# Designing a nanobody against a HesB/YadR/YfhF family protein

The target is a HesB/YadR/YfhF family protein from Sporolactobacillaceae.

Target sequence: MFTVTKRAARFYKKEMELENGEAIRLFVRYGGKAGKNGFSVGVERSGKLDRHCDQTIIDGITFFADPDDRWFLDTVTLDADENLEDVVLTYAND

Starting nanobody: EVQLVESGGGLVQPGGSLRLSCAASGRIFGDYLNGWFRQAPGKGRELVASISSDGSEIYYPDSVEGRFTISRDNAKRMVYLQMNSLRAEDTAVYYCAAIPIEDGRVRQYYWGQGTQVTVSS

The predicted pose of the binder on its target:
Amino acid sequence: MFTVTKRAARFYKKEMELENGEAIRLFVRYGGKAGKNGFSVGVERSGKLDRHCDQTIIDGITFFADPDDRWFLDTVTLDADENLEDVVLTYAND
Amino acid sequence: EVQLVESGGGLVQPGGSLRLSCAASGRIFGDYLNGWFRQAPGKGRELVASISSDGSEIYYPDSVEGRFTISRDNAKRMVYLQMNSLRAEDTAVYYCAAIPIEDGRVRQYYWGQGTQVTVSS
Repeated sequence: MFTVTKRAARFYKKEMELENGEAIRLFVRYGGKAGKNGFSVGVERSGKLDRHCDQTIIDGITFFADPDDRWFLDTVTLDADENLEDVVLTYAND
Repeated sequence: EVQLVESGGGLVQPGGSLRLSCAASGRIFGDYLNGWFRQAPGKGRELVASISSDGSEIYYPDSVEGRFTISRDNAKRMVYLQMNSLRAEDTAVYYCAAIPIEDGRVRQYYWGQGTQVTVSS
């Protein structure tokens, strides 16, 4: 399953003005600029949660993803910098 | 209405070659990245090749680079994977896939049903 740090959750709570109990969808994007070989993590605010998804709750926020995205998301840690100004992505396979 | 159908899997000795084919229906060529994935028993699905709709962007992970070649024939709506210098670790079910692109209009993957490749002595 994908990994989200507490700093990343704090970053998104601030950036998207989220309250505890709200949800964020993670997904694989292609065609962006800074991704790994054109692939990166997409993030979008969502109110609906499907019970057949991968999910975890970090700092009161539900992060979820479609199993179809596991091939990429399982290799990713979603983090943020110390100042909560930018996301930081780390990949398990280099 | 979108369909992907793989063919060309089989049993092959180490060092051998196989060519996989994927017949794709309709509108997935303009709005998707085409890829080949594989899944060995007990492991996650991994990307082994991708190609953009115009053929200009091609990607391989290090594990297969130099051995596998993805190609496409847009007139025939076909995507191919040429696999050379096969190793036992390449044994898996191989899936043709359409991967959504960044434009945001379509966010659904399409998968074929898979074709078995077995590399064994």

The site includes target strand residues Arg29, Tyr30 and Phe39, loop residue Asn37, and a helical patch of Asp68, Asp69 and Trp71. Numbering is sequential along each chain, with no antibody scheme, and every change is in the binder. All structures here are predicted, and the binding outcomes are computed from them rather than measured.

## Step 1: p.Leu33Trp

Q: Leu33 in CDR1 rests against target Tyr30 and Phe39. What does tryptophan do here?

A: Predicted affinity falls, so the starting design remains the current lead. Trp33 keeps those neighbors and reaches target Gly31, but the binder shifts, perhaps to accommodate the bulky ring.

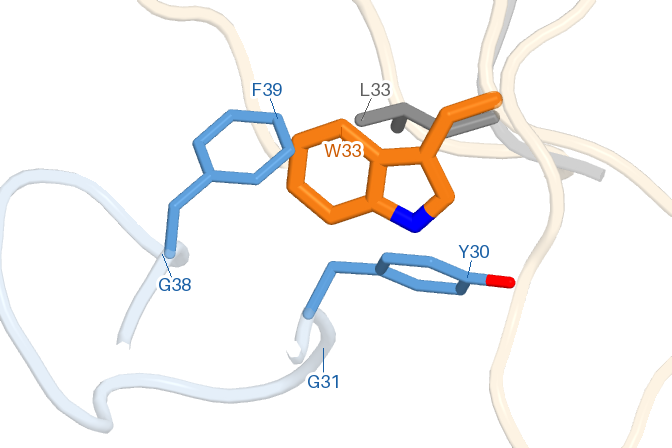
p.Leu33Trp, with the old side chain gray, the new one orange, and target Tyr30, Gly31 and Phe39 blue. In every panel, a dashed line is a polar contact in that particular model; only those that persist from model to model count as bonds in the text.

## Step 2: p.Pro100Asn and p.Tyr109Asn

Q: In CDR3, Pro100 has no consistent partner, while Tyr109 lies against target Asp68, Asp69 and Trp71, hydrogen-bonding to Asp69 and Trp71. What if both become asparagine?

A: The pair is predicted to be tolerated, but is not kept. Asn100 stays free; Asn109 touches target Trp71 and bonds to the Asp68 backbone. In the shifted pose, a new backbone bond between binder Gly104 and target Tyr30 may offset lost contacts.

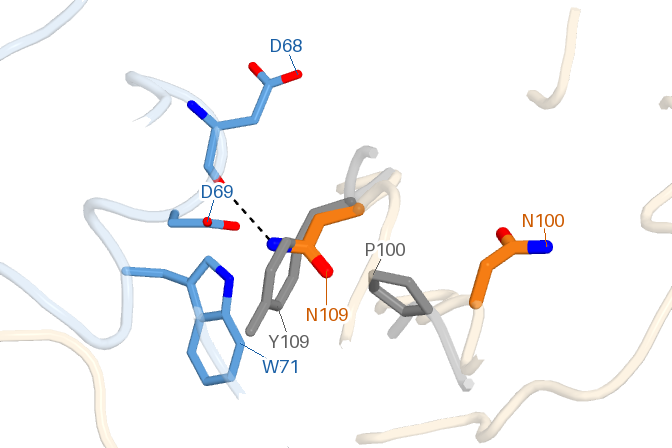
p.Pro100Asn and p.Tyr109Asn with target Asp68, Asp69 and Trp71, the old binder overlaid on the new pose.

## Step 3: p.Ile101Pro and p.Tyr109Trp

Q: Ile101 in CDR3 touches target Tyr30, and binder Tyr109 meets the helical patch. How do proline and tryptophan fare?

A: They are predicted to be severely damaging and are dropped. No reliable pose emerges, so contacts cannot explain the loss.

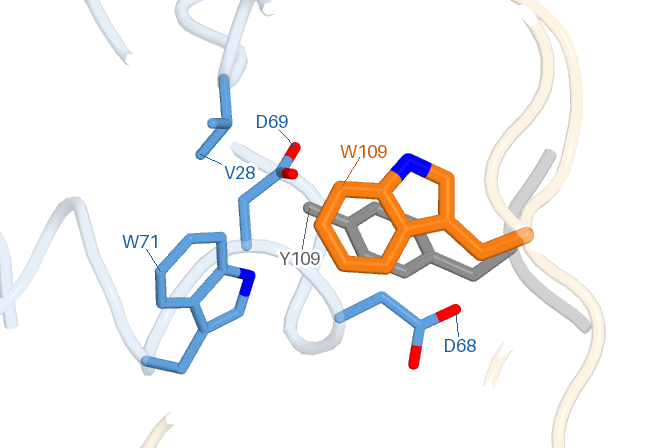
p.Tyr109Trp overlaid on the earlier pose, beside target Asp68, Asp69 and Trp71.

## Step 4: p.Glu102Asp and p.Tyr109Asn

Q: Glu102 in CDR3 forms a salt bridge with target Arg29 and a backbone bond with Tyr30. What if it shortens while asparagine replaces binder Tyr109 at the helical patch?

A: Predicted affinity holds about level, and the current lead stays. Asp102 preserves those interactions and adds target Gly31 and Gly32, possibly compensating for Asn109, which retains only the bond to target Asp69.

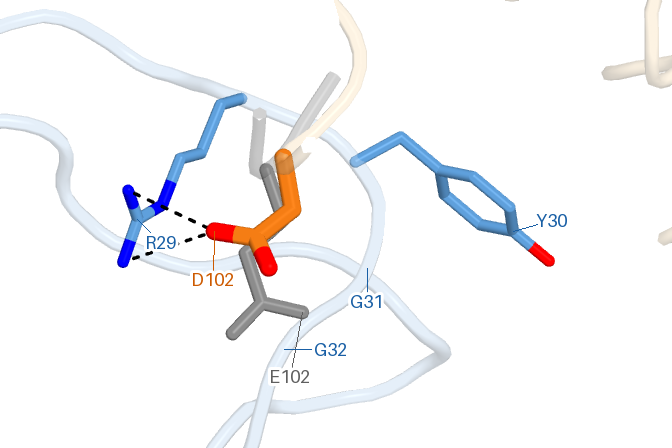
p.Glu102Asp with target Arg29 through Gly32, the old binder overlaid on the new pose.

## Step 5: p.Ile99Tyr and p.Tyr109Met

Q: Ile99 in CDR3 grazes target Phe39, while binder Tyr109 bonds to the helical patch. What follows from tyrosine and methionine, respectively?

A: The calculation disfavors the pair, which is discarded. The binder moves, with Tyr99 against target Phe39 and Met109 touching only target Asp68. Lost hydrogen bonds or added bulk could be responsible.

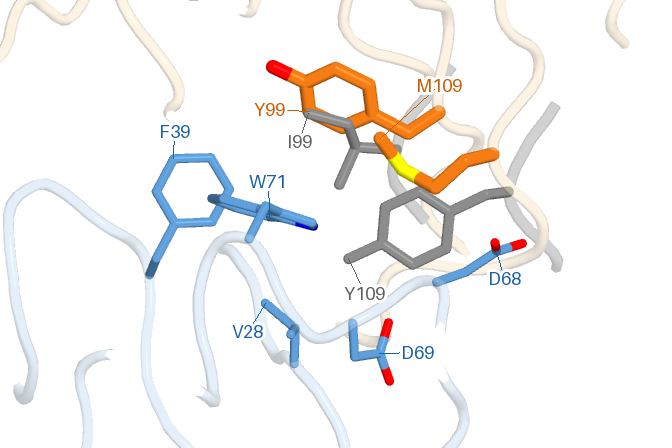
p.Ile99Tyr and p.Tyr109Met with target Phe39, Asp68, Asp69 and Trp71.

## Step 6: p.Tyr59Phe and p.Tyr109Phe

Q: Tyr59 in CDR2 touches target Asn37; binder Tyr109 bonds to target Asp69 and Trp71. What if both lose their hydroxyls?

A: This is predicted to be tolerated, without displacing the current lead. Phe59 still meets target Asn37, and Phe109 only Trp71. As the pose shifts, binder Gly104 bonds to target Tyr30, perhaps compensating.

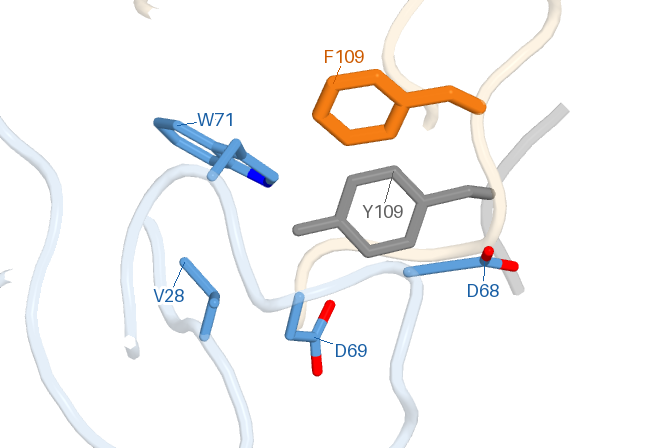
p.Tyr109Phe beside target Asp68, Asp69 and Trp71.

## Step 7: p.Ile101His

Q: Binder Ile101 leans on target Tyr30. How does histidine compare?

A: Predicted affinity is essentially unchanged, and isoleucine stays. His101 touches the same ring, suggesting that either shape serves.

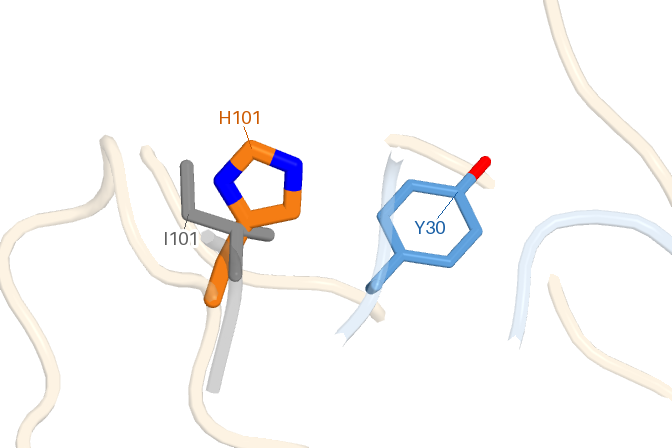
p.Ile101His beside target Tyr30.

## Step 8: p.Tyr59Leu and p.Ile99Leu

Q: Binder Tyr59 contacts target Asn37, and binder Ile99 brushes target Phe39. What happens with leucine at both positions?

A: The pair is predicted to stabilize the complex and enters the current lead. Both leucines keep their predecessors' contacts, but the binder repositions. Its Asp103 and Gly104 gain backbone bonds to target Arg29 and Tyr30, its Arg105 meets target Phe27, and its Arg107 leaves the like-charged target Arg25. This may help, though similar rearrangements brought no gain earlier.

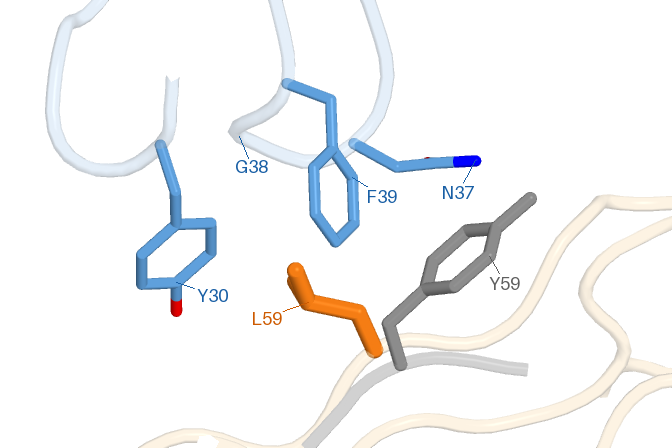
p.Tyr59Leu with target Tyr30, Asn37 and Phe39.

## Step 9: p.Leu33Lys

Q: Binder Leu33 sits against target Tyr30 and Phe39. What is the effect of lysine?

A: Predicted affinity falls sharply, so leucine stays. Lys33 loses target Phe39, and the shifted binder's Glu57 and Ile101 lose target Tyr30. This aromatic surface probably accommodates a charge poorly.

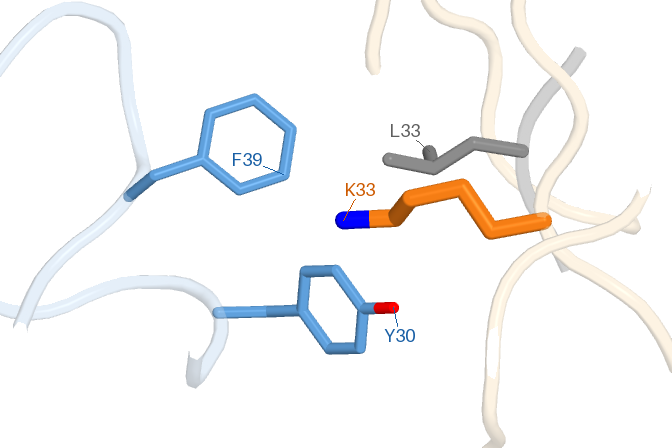
p.Leu33Lys beside target Tyr30 and Phe39.

## Step 10: p.Asp103Tyr and p.Gly104Ala

Q: In CDR3, Asp103 and Gly104 make backbone bonds to target Arg29 and Tyr30. What if both grow?

A: The changes are predicted to destabilize the complex and are rejected. Neither new residue holds a contact, and binder Val106 loses its backbone bond with target Val28, suggesting that the loop peels away.

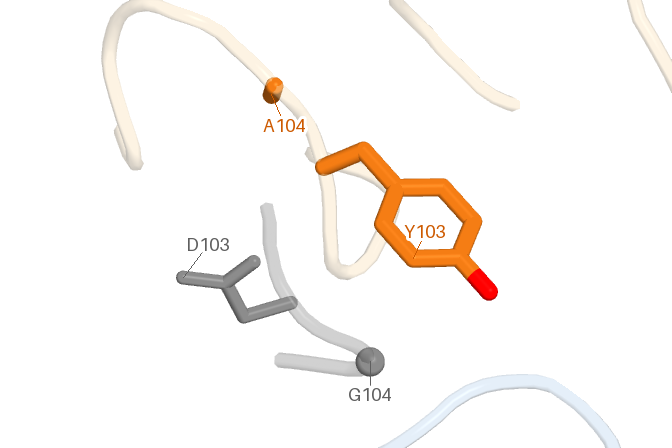
p.Asp103Tyr and p.Gly104Ala, the old binder overlaid on the new pose, with no target residue near enough to draw.

## Step 11: p.Leu99Thr and p.Gly104Val

Q: Binder Leu99 skims target Phe39, and binder Gly104 pairs with the target Tyr30 backbone. How do beta-branched replacements fare?

A: They are strongly disfavored by the calculation and set aside. Valine might distort the backbone pairing, but without a dependable pose neither change can be singled out.

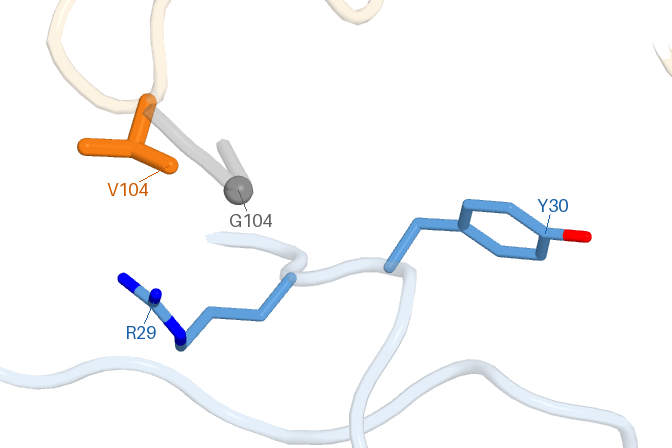
p.Gly104Val overlaid on the earlier pose, beside target Arg29 and Tyr30.

## Step 12: p.Tyr109Phe

Q: Binder Tyr109 hydrogen-bonds to target Asp69 and Trp71. What does removing just its hydroxyl do to the current lead?

A: Predicted affinity falls steeply, and tyrosine is retained. The ring still touches target Asp68 and Trp71, but the bonds vanish, as does that between binder Trp111 and target Asp68. Given steps 2, 4 and 6, the hydroxyl's value apparently depends on the surrounding sequence and pose.

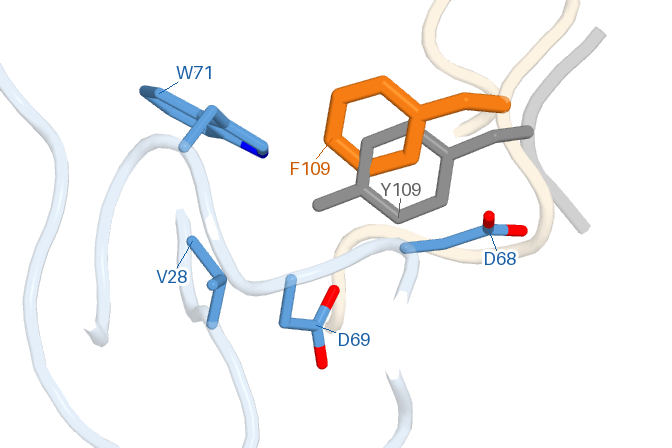
p.Tyr109Phe with target Val28, Asp68, Asp69 and Trp71.

## Step 13: p.Ser50Gly and p.Gly104Lys

Q: Ser50 in CDR2 has no regular partner; binder Gly104 bonds to target Tyr30. What do glycine and lysine bring?

A: Together they are predicted to be tolerated, though not carried forward. Gly50 stays unengaged and Lys104 preserves the backbone bond, so position 104 seems not to require glycine.

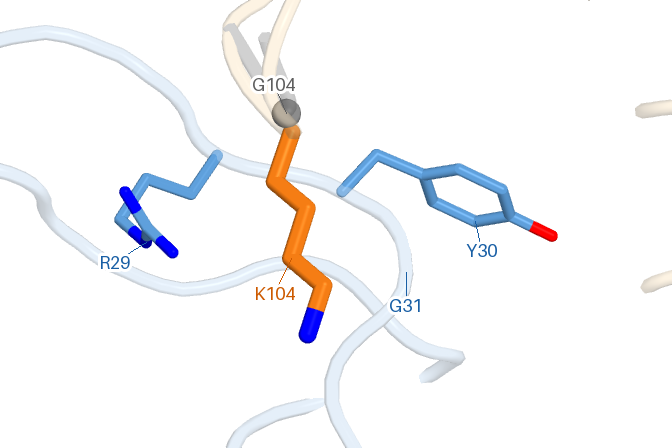
p.Gly104Lys beside target Arg29, Tyr30 and Gly31.

## Step 14: p.Pro100Val

Q: Binder Pro100 makes no lasting target contact. What happens with valine?

A: The change is predicted to be advantageous and joins the current lead. Val100 also lacks a partner, but neighboring Leu99 settles onto target Phe39. Releasing proline's backbone constraint may help indirectly.

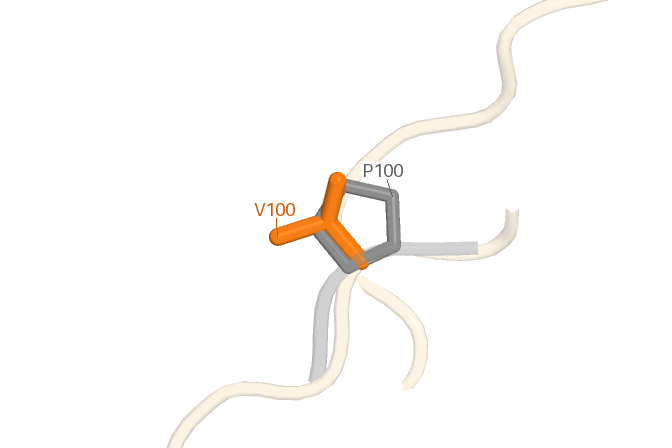
p.Pro100Val, with no target residue near enough to draw.

## Step 15: p.Ile101Leu and p.Tyr109Arg

Q: Binder Ile101 touches target Tyr30, and binder Tyr109 faces the acidic helical patch. How do leucine and arginine compare?

A: The pair is predicted to be damaging and is dropped. Leu101 keeps its contact. Arg109 forms salt bridges with target Asp66, Asp68 and Asp69 but loses Trp71, suggesting that charge pairing cannot replace tyrosine's fit.

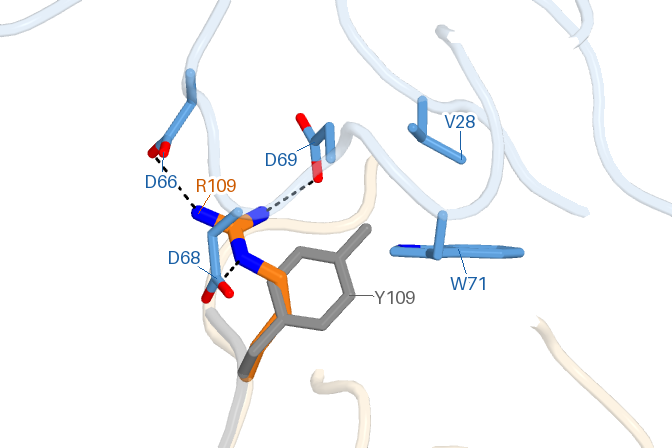
p.Tyr109Arg with target Asp66, Asp68, Asp69 and Trp71.

## Step 16: p.Leu59Val and p.Arg105Leu

Q: Binder Leu59 touches target Asn37. Arg105 in CDR3 contacts target Phe27 and forms a salt bridge with Glu44, near Arg25. What do valine and leucine do?

A: Predicted affinity rises, and both enter the current lead. Val59 keeps its contact, Leu105 nestles against target Phe27, Arg29 and Glu44, and binder Arg107 takes over the salt bridge. Better packing and less repulsion are plausible reasons, though neither change is tested alone.

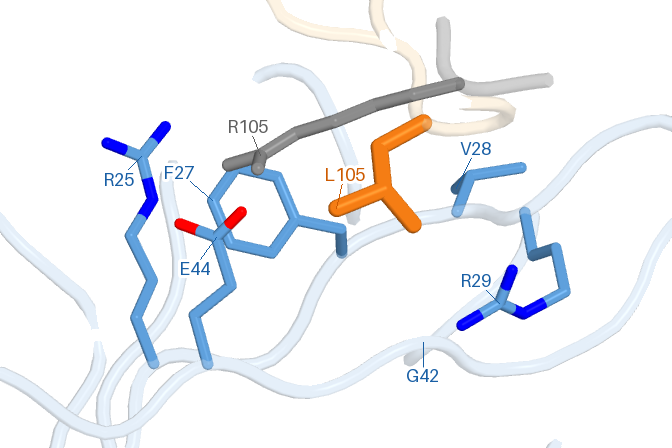
p.Arg105Leu with target Arg25, Phe27, Arg29 and Glu44.

## Step 17: p.Val106Asn and p.Arg107His

Q: In CDR3, Val106 packs and backbone-pairs with target Val28, while Arg107 engages target Phe27 and Glu44. What follows from asparagine and histidine?

A: They are predicted to destabilize the complex greatly and are discarded. Asn106 disengages, His107 only skims the surface, and binder Gly104 loses target Tyr30. These loop contacts seem to depend on one another.

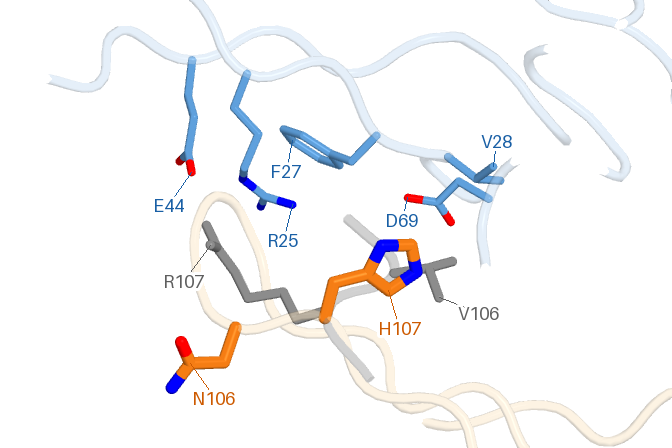
p.Val106Asn and p.Arg107His with target Phe27, Val28 and Glu44.

## Step 18: p.Gln108Phe and p.Tyr109Thr

Q: Gln108 in CDR3 has no settled contact, while neighboring Tyr109 bonds to the helical patch. What if they become phenylalanine and threonine?

A: The calculation heavily disfavors this, and the current lead stands. Both merely graze target Asp68, and binder Leu105 and Arg107 lose contacts. Threonine is probably too short to span the patch, though phenylalanine may contribute.

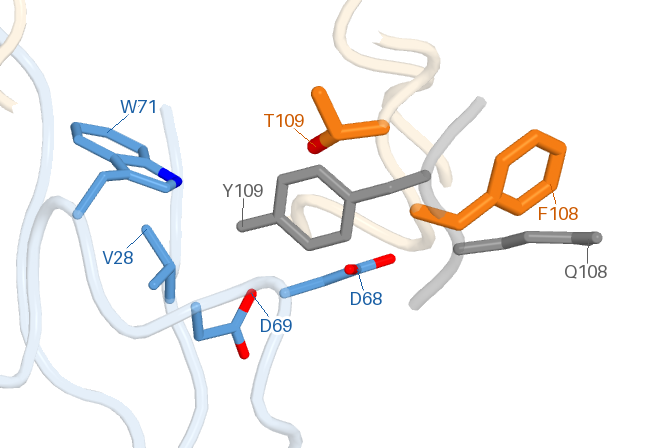
p.Gln108Phe and p.Tyr109Thr with target Asp68, Asp69 and Trp71.

## What this target wants

The best design, from step 16, carries p.Tyr59Val, p.Ile99Leu, p.Pro100Val and p.Arg105Leu. The calculation strongly favors it over the start and models its interface confidently.

Final nanobody: EVQLVESGGGLVQPGGSLRLSCAASGRIFGDYLNGWFRQAPGKGRELVASISSDGSEIVYPDSVEGRFTISRDNAKRMVYLQMNSLRAEDTAVYYCAALVIEDGLVRQYYWGQGTQVTVSS

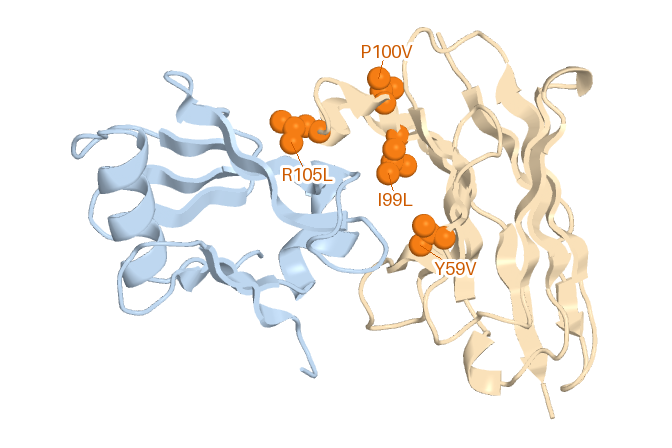
The final complex, with the target pale blue, the binder pale orange and changed side chains as orange spheres.

The predictions favor a CDR3 whose backbone pairs with target Tyr30 and Val28 through binder Gly104 and Val106. Alongside, they favor nonpolar Leu105 against target Phe27 and positive Arg107 opposite target Glu44, with valine preferred to proline at binder position 100.

At the helical patch, no replacement improves on binder Tyr109, which supplies both a ring and a hydroxyl. Framework Phe37 and Leu47 cover target Trp71, and framework Trp111 bonds to target Asp68. Around target Tyr30, Asn37 and Phe39, the models favor modest hydrophobic side chains at binder positions 33, 59 and 101 (where histidine also serves), with binder Glu57 bonding to Tyr30.

The predictions argue against a bulky ring or positive charge at binder position 33, against losing the Tyr109 hydroxyl in this pose, and against combinations that pull CDR3 off the target strand.